# Fitting a nanobody to the strands of a NUDIX domain

The target is a NUDIX domain-containing protein from Clostridia, and the binder is a nanobody, a single antibody domain that makes contact mainly through three loops, CDR1 to CDR3. The site poses a mixed chemical problem. Its floor is β-strand, offering exposed backbone for hydrogen bonds and aromatic side chains that call for nonpolar partners. Lysines and glutamates are scattered among those rings, so charge has to be answered as well as grease. Loops at one edge add a shallow, partly nonpolar pocket.

All judgments of binding here are inferred from predicted structures; none comes from a measurement.

Target sequence: MLFLERRGTLEIRFFPVNSIQSNILQIAVIFTIYNGQMVFVKNNGRNGWEMPGGHREKGEDINITASRELCEETGASKFFIKPLCDYSVTSCDNTGYGRLFYAEVFEKEKINDSEVEELKLFTKVPVNLMFSEVQGALLNKVFTLIDTNGLNYE

Starting nanobody: QVQLQESGGGSVQAGGSLTLSCAASGYTFSKYAMGWFRQAPGKENEGVAAIGSIFGIATYADSVKGRFTISRDNAKDTVYLRMNSLKPEDTAIYYCASGHFTGLIVGSDAYWGQGTQVTVSS

Residues are numbered sequentially along each chain, not by an antibody scheme.

In the starting model, CDR3 of the binder runs along the target strand containing Phe79, Phe80 and Ile81. Binder Phe101 and Gly103 pair with it backbone to backbone, and binder Asp109 forms a salt bridge with target Lys78. CDR1 supplies Tyr32, which packs on target Phe106 and hydrogen-bonds to Glu107, and Ala33, which sits against Phe80 and Phe106. In CDR2, Ser53 hydrogen-bonds to target Glu104, Ala58 uses its backbone to bond to Lys82, and Phe55 reaches the loop pocket. Each variant below is compared with the parent, meaning the best design so far.

## His100 to Phe

Binder His100 lies in CDR3 and packs on target Lys78 and Phe79. The substitution replaces its polar ring with a larger, purely nonpolar one.

In simulations of the complex, the Phe100 variant is predicted to bind far less favorably than the parent, which stays unchanged. The model gives no dependable placement for the variant, so there are no new contacts to interpret. The likely reason is that a bulkier ring without polarity suits this spot beside a lysine poorly.

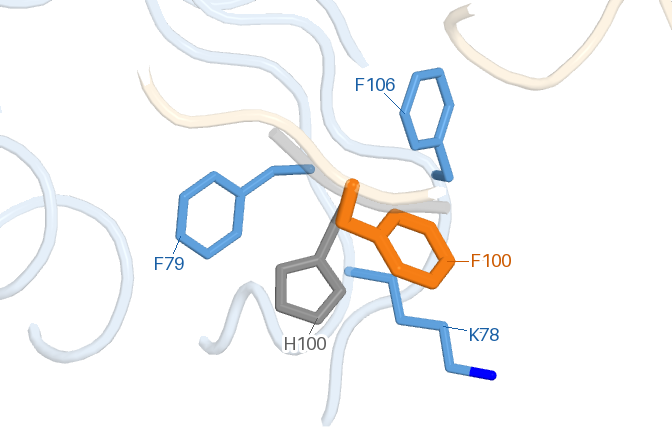
Binder His100 (gray) and its replacement Phe (orange) near target Lys78, Phe79 and Phe106 (blue). In every panel, a dashed line is a polar contact in that particular model; some don't hold up in repeat predictions, and the text doesn't count them.

## Phe55 to Leu

Binder Phe55, in CDR2, fills the loop pocket, touching target Ile33, Tyr102, Ile146, Thr148, Asn149 and Leu151. Leucine keeps the nonpolar character but gives up the ring.

Judged against the parent, Phe55 to Leu is predicted to confer about the same binding, and the parent is kept. Leu55 packs only on Tyr102 and Thr148, while its backbone gains a hydrogen bond to Glu104. That bond may offset some of the lost packing.

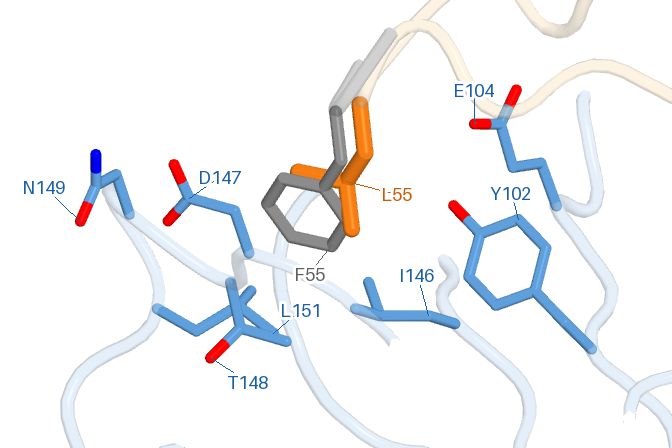
Phe55 to Leu in CDR2, with target Tyr102, Glu104, Ile146, Asp147, Thr148, Asn149 and Leu151.

## Ile51 to Lys

Binder Ile51 sits at the base of CDR2 and makes only slight contact with target Phe80. The substitution puts a long, positively charged chain in place of a compact nonpolar one.

The predicted change in binding for Ile51 to Lys is a decrease, a plain one, and the parent stands. Lys51 still only grazes Phe80, so the contacts say little about the loss. A charge placed close to an aromatic ring and away from any recorded acidic partner is a plausible cause.

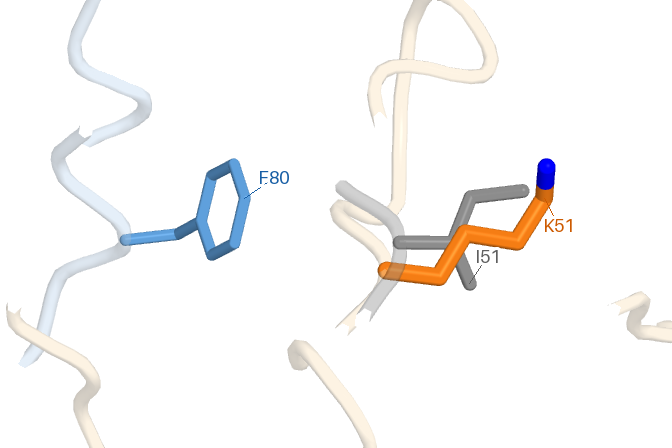
Ile51 to Lys at the base of CDR2, beside target Phe80.

## Phe101 to Lys

Binder Phe101 does two jobs in CDR3: its backbone hydrogen-bonds with the backbones of target Phe79 and Ile81, and its ring packs on Phe80. Lysine could in principle keep the first job, but it changes the second.

Set beside the parent, the Lys101 variant is predicted to underperform it by a wide margin, so Phe101 remains. The predicted complex is too uncertain to assign contacts. The probable problem is the exchange of an aromatic ring for a flexible charged chain next to target Phe80.

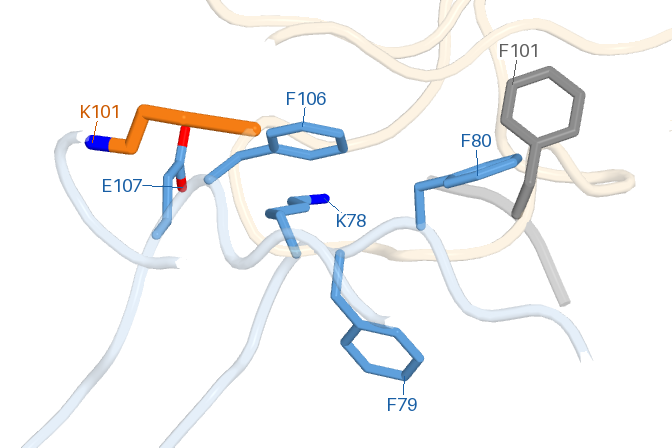
Phe101 to Lys, laid onto the parent's pose, with target Lys78, Phe79, Phe80, Phe106 and Glu107.

## Gly52 to Ile

Binder Gly52, in CDR2, lies close to target Phe80 and Glu104 but has little contact with either. Isoleucine adds a branched side chain where there was none.

Gly52 to Ile is, by prediction, probably a much worse binder, and the parent is retained. The modelling does not settle on a trustworthy arrangement. Simple bulk is the likeliest explanation, since the loop runs near the target here and glycine takes up the least room.

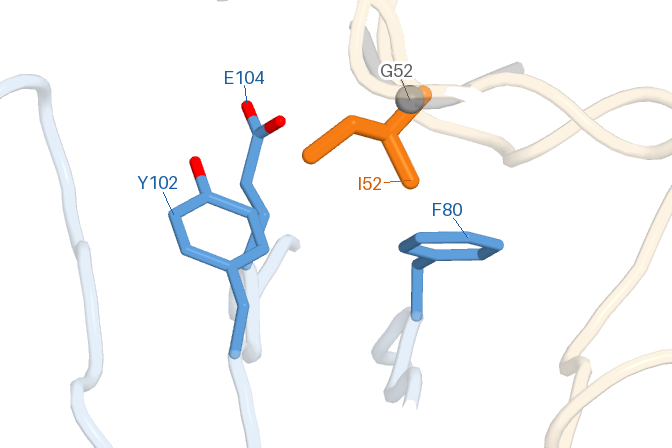
Gly52 to Ile in CDR2, near target Phe80, Tyr102 and Glu104.

## Thr59 to Val

Binder Thr59 follows CDR2's closest approach and packs on target Lys82. Valine has nearly the same size and shape but replaces the hydroxyl with a methyl group.

In simulations of the complex, the Val59 variant is predicted to bind more favorably than the parent. It becomes the new parent, and Val59 is carried forward. Val59 keeps its packing on Lys82 and adds Phe80. A fully nonpolar side chain probably suits that aromatic neighbor better than one bearing a hydroxyl.

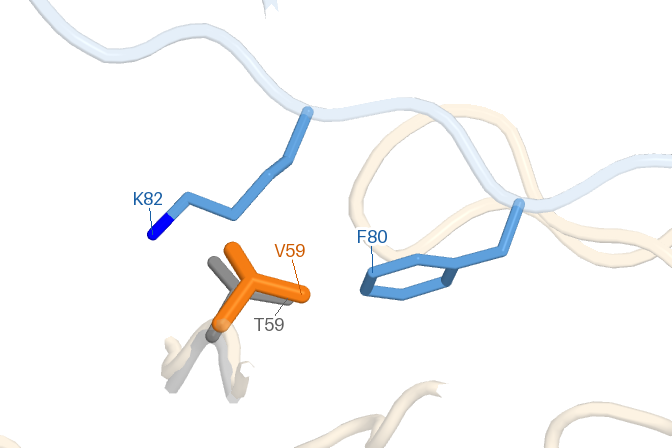
Thr59 to Val at the end of CDR2, with target Phe80 and Lys82.

## Ile57 to Phe

Binder Ile57 is a central CDR2 contact, packing on target Phe80, Lys82, Tyr102 and Ile146. Phenylalanine offers a wider, flat surface in its place.

Judged against the parent, Ile57 to Phe is predicted to leave binding about the same, and Ile57 stays. Phe57 keeps Tyr102 and Ile146 and reaches Leu84 and Leu145, but it gives up Phe80 and Lys82. Nearby, binder Ile54 gains packing on Ile33, while Phe55 loses Thr148, Val59 loses Phe80, and Thr102 loses a hydrogen bond to Ser67. The larger ring seems to trade contacts rather than add them.

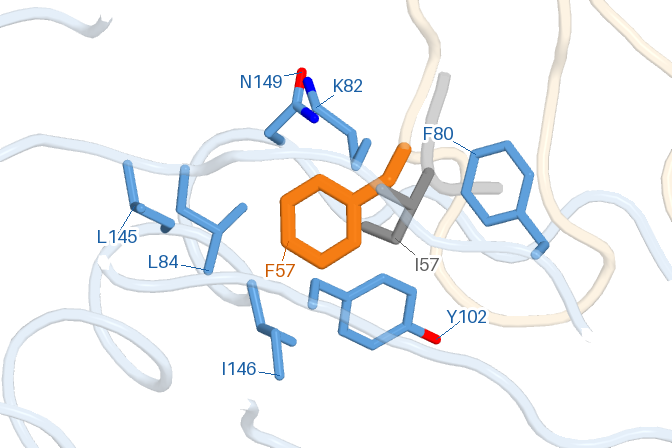
Ile57 to Phe in CDR2, with target Phe80, Lys82, Leu84, Tyr102, Leu145, Ile146 and Asn149.

## His100 to Tyr

This variant returns to binder His100, still packed on target Lys78 and Phe79. Tyrosine is larger than histidine, but unlike phenylalanine it carries a hydroxyl.

The predicted change in binding for His100 to Tyr is a large decrease, and the parent keeps its histidine. Tyr100 packs on Lys78 and Phe106 but no longer on Phe79. Since both larger aromatic residues fare badly here, ring size may matter more than the missing polarity, though the contacts alone do not prove it.

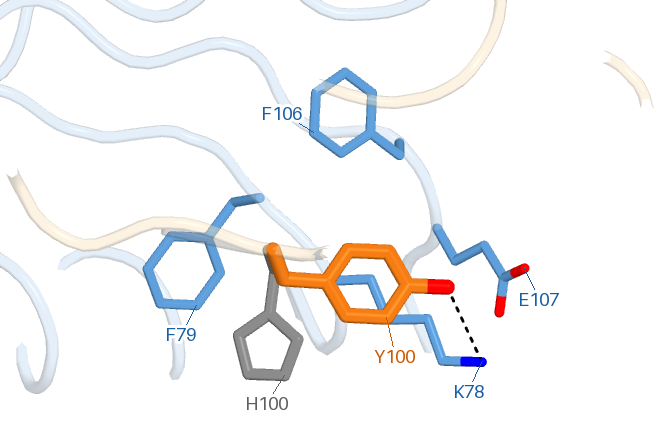
His100 to Tyr in CDR3, with target Lys78, Phe79, Phe106 and Glu107.

## Phe55 to Pro

In the current parent, binder Phe55 packs on target Ile33, Tyr102, Thr148, Asn149 and Leu151. Proline is small and also stiffens the backbone of the loop.

Set beside the parent, the Pro55 variant is predicted to underperform it badly, so Phe55 is kept. Pro55 makes only marginal contact with Tyr102 and Glu104. It is probably too small and rigid to fill the pocket as phenylalanine does.

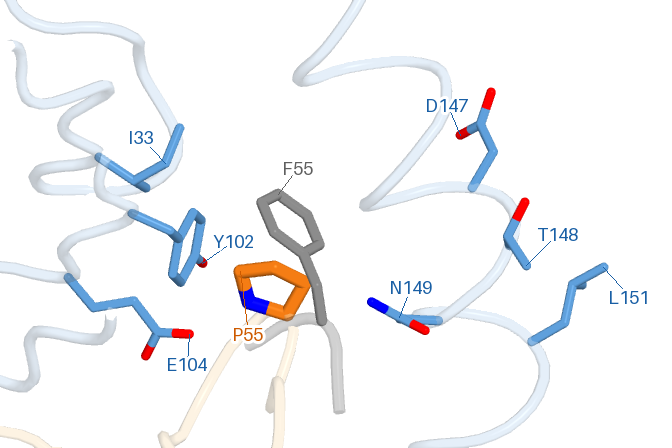
Phe55 to Pro in CDR2, with target Ile33, Tyr102, Glu104, Asp147, Thr148, Asn149 and Leu151.

## Phe55 to His

The same pocket, lined by target Ile33, Tyr102, Thr148, Asn149 and Leu151, now meets a histidine. The ring remains, but it is smaller and polar.

Phe55 to His is, by prediction, probably a worse binder, and the parent does not change. His55 holds no lasting contact with the target in the model. A polar ring likely gains less than phenylalanine from the nonpolar side chains here.

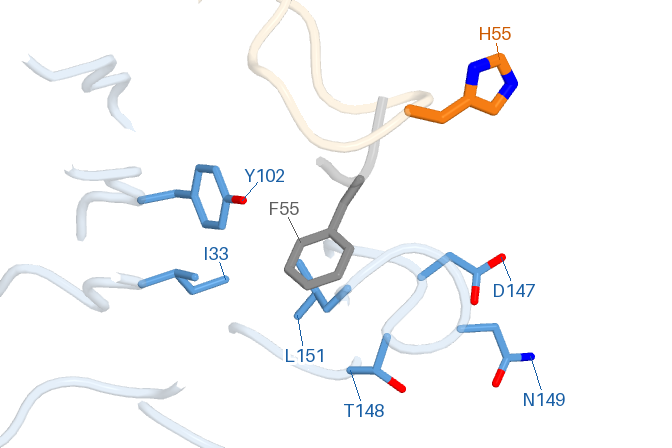
Phe55 to His in CDR2, with target Ile33, Tyr102, Asp147, Thr148, Asn149 and Leu151.

## Ala50 to Trp

Binder Ala50 lies at the start of CDR2, just within reach of target Phe80. This substitution exchanges one of the smallest side chains for the largest.

In simulations of the complex, the Trp50 variant is predicted to bind far less favorably than the parent, which is retained. No reliable binding arrangement emerges, so no contacts can be compared. Tryptophan is probably too large for a position this close to the interface.

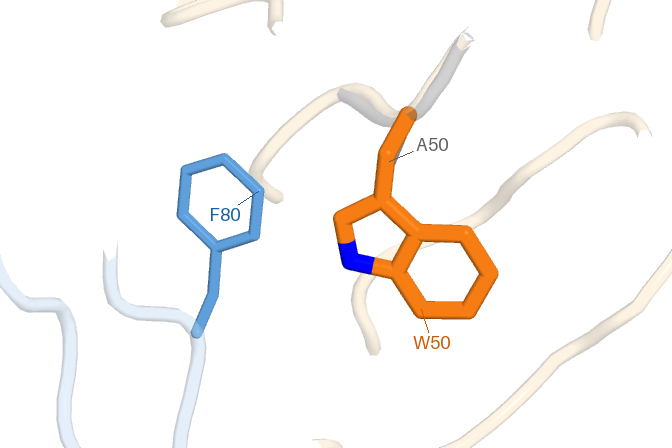
Ala50 to Trp, laid onto the parent's pose, beside target Phe80.

## Ile57 to Val

Binder Ile57 again packs on target Phe80, Lys82, Tyr102 and Ile146. Valine keeps the branched, nonpolar shape and is one carbon shorter.

Judged against the parent, Ile57 to Val is predicted to confer improved binding. Val57 joins Val59 in the new parent. It touches the same four target residues as before, so the contacts do not explain the gain. A slightly less crowded fit is possible.

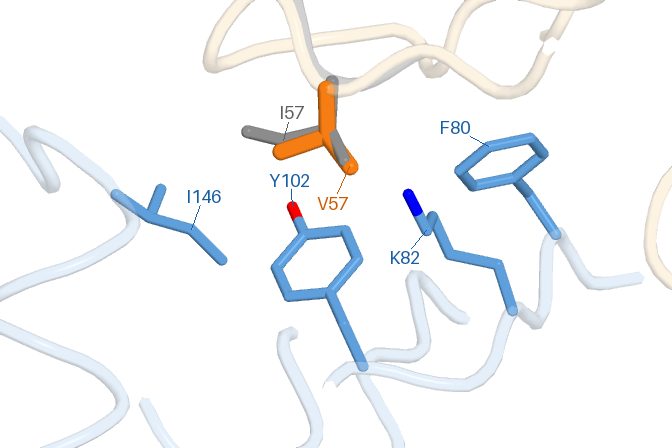
Ile57 to Val in CDR2, with target Phe80, Lys82, Tyr102 and Ile146.

## Gly99 to Thr

Binder Gly99 stands near the start of CDR3 and comes only slightly into contact with target Phe106. Threonine adds a small branched side chain with a hydroxyl.

The predicted change in binding for Gly99 to Thr is an increase, and Thr99 is carried forward in the new parent. Thr99 itself makes only light contact with Lys78 and Phe106. Around it, binder Lys31 and His100 gain packing on Phe106, and the backbone of Ile54 gains a hydrogen bond to Glu104, while Phe101 loses its packing on Phe80. The benefit may therefore be largely indirect, with the side chain helping to settle the loop.

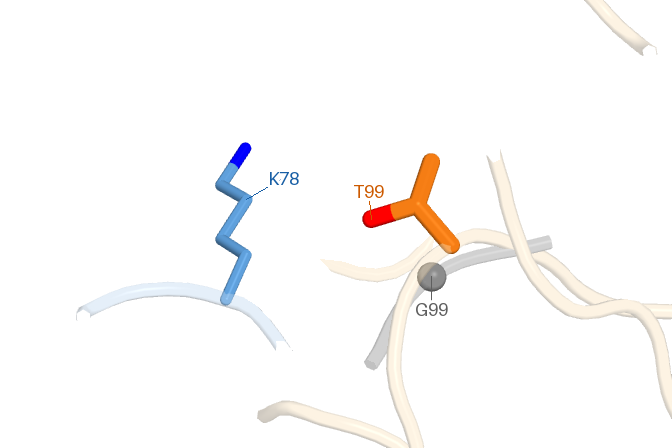
Gly99 to Thr in CDR3, beside target Lys78.

## Ile54 to Val

Binder Ile54, in CDR2, hydrogen-bonds to target Glu104 through its backbone and packs on the same residue. Valine trims the side chain by one carbon.

Set beside the parent, the Val54 variant is predicted to match it closely, and Ile54 stays. Both the backbone bond and the packing on Glu104 persist, consistent with so modest a change in size.

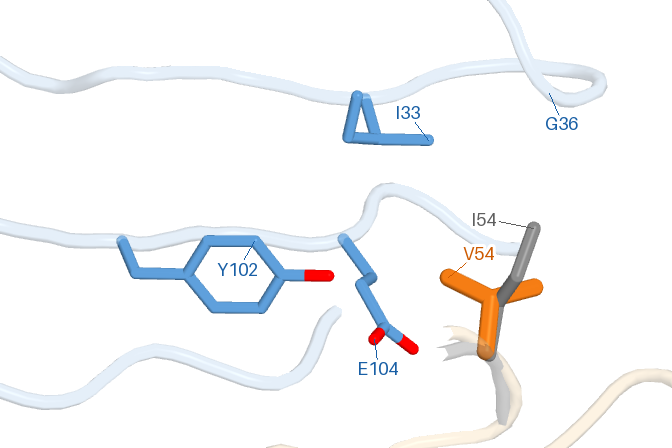
Ile54 to Val in CDR2, with target Ile33, Gly36, Tyr102 and Glu104.

## Phe101 to Tyr

Binder Phe101 still pairs through its backbone with target Phe79 and Ile81, though its ring no longer packs on Phe80 in this parent. Tyrosine preserves the ring and adds a hydroxyl.

Phe101 to Tyr is, by prediction, probably a neutral change, so the parent stands. Tyr101 keeps both backbone partners and packs on Phe80. Retaining an aromatic ring likely makes this exchange tolerable, where lysine was not.

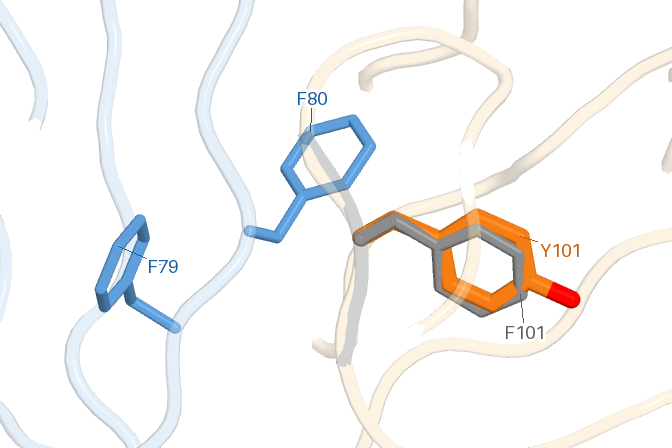
Phe101 to Tyr in CDR3, with target Phe79 and Phe80.

## Phe55 to Ile

Binder Phe55 continues to pack on target Ile33, Tyr102, Thr148, Asn149 and Leu151. Isoleucine is nonpolar like leucine, but it branches closer to the backbone.

In simulations of the complex, the Ile55 variant is predicted to bind less favorably than the parent, which keeps Phe55. Ile55 packs on Tyr102 and Leu151 only, although binder Phe101 regains Phe80. Reduced pocket filling is a reasonable inference, but leucine also lost contacts without a clear penalty, so shape or the changed parent may matter too.

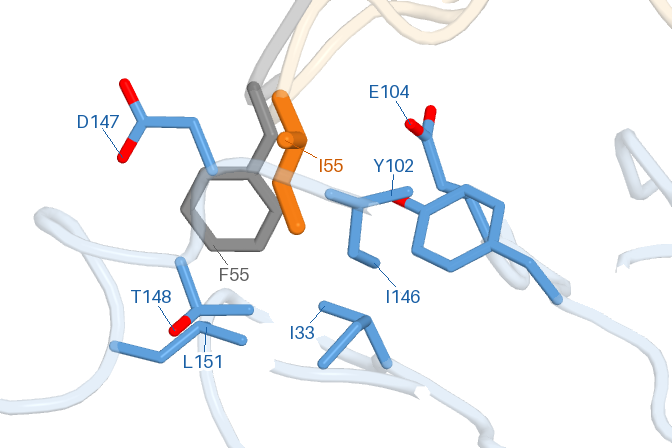
Phe55 to Ile in CDR2, with target Ile33, Tyr102, Glu104, Ile146, Asp147, Thr148 and Leu151.

## The best design and what the target wants

The best design carries three substitutions, Thr59 to Val, Ile57 to Val and Gly99 to Thr, and is predicted to bind far better than the starting nanobody.

Final sequence: QVQLQESGGGSVQAGGSLTLSCAASGYTFSKYAMGWFRQAPGKENEGVAAIGSIFGVAVYADSVKGRFTISRDNAKDTVYLRMNSLKPEDTAIYYCASTHFTGLIVGSDAYWGQGTQVTVSS

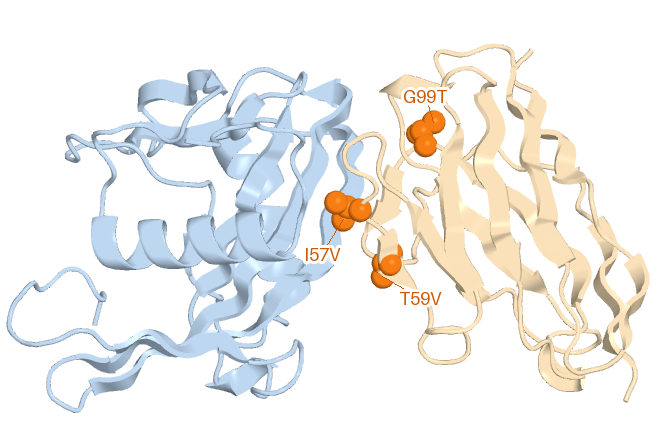
The whole final complex, with the target in pale blue, the binder in pale orange and the side chains that differ from the start as orange spheres.

The predictions favor a binder that meets this target with three kinds of chemistry. The first is backbone pairing: binder Phe101 and Gly103 line up with target Phe79 and Ile81. Position 101 appears to want an aromatic side chain, since tyrosine matches phenylalanine and lysine does badly.

The second is nonpolar packing of the right size. Position 55 favors phenylalanine in the loop pocket. Leucine is about as good, while isoleucine, histidine and especially proline are worse. Position 57 favors valine, with isoleucine and phenylalanine both acceptable but less favorable. Position 59 prefers valine to threonine, and position 54 accepts either isoleucine or valine.

The third is polar and charged pairing. Binder Tyr32 bonds to target Glu107, Ser53 to Glu104, and Asp109 to Lys78. None of these was varied, so their importance is read from the model alone. His100, beside Lys78, is worth keeping, because both phenylalanine and tyrosine are predicted to be much worse there.

What to avoid is bulk or charge where the binder runs close to the target: tryptophan at 50, lysine at 51 and isoleucine at 52 all lose ground. Yet small additions can help, as threonine at 99 does, apparently by way of its neighbors.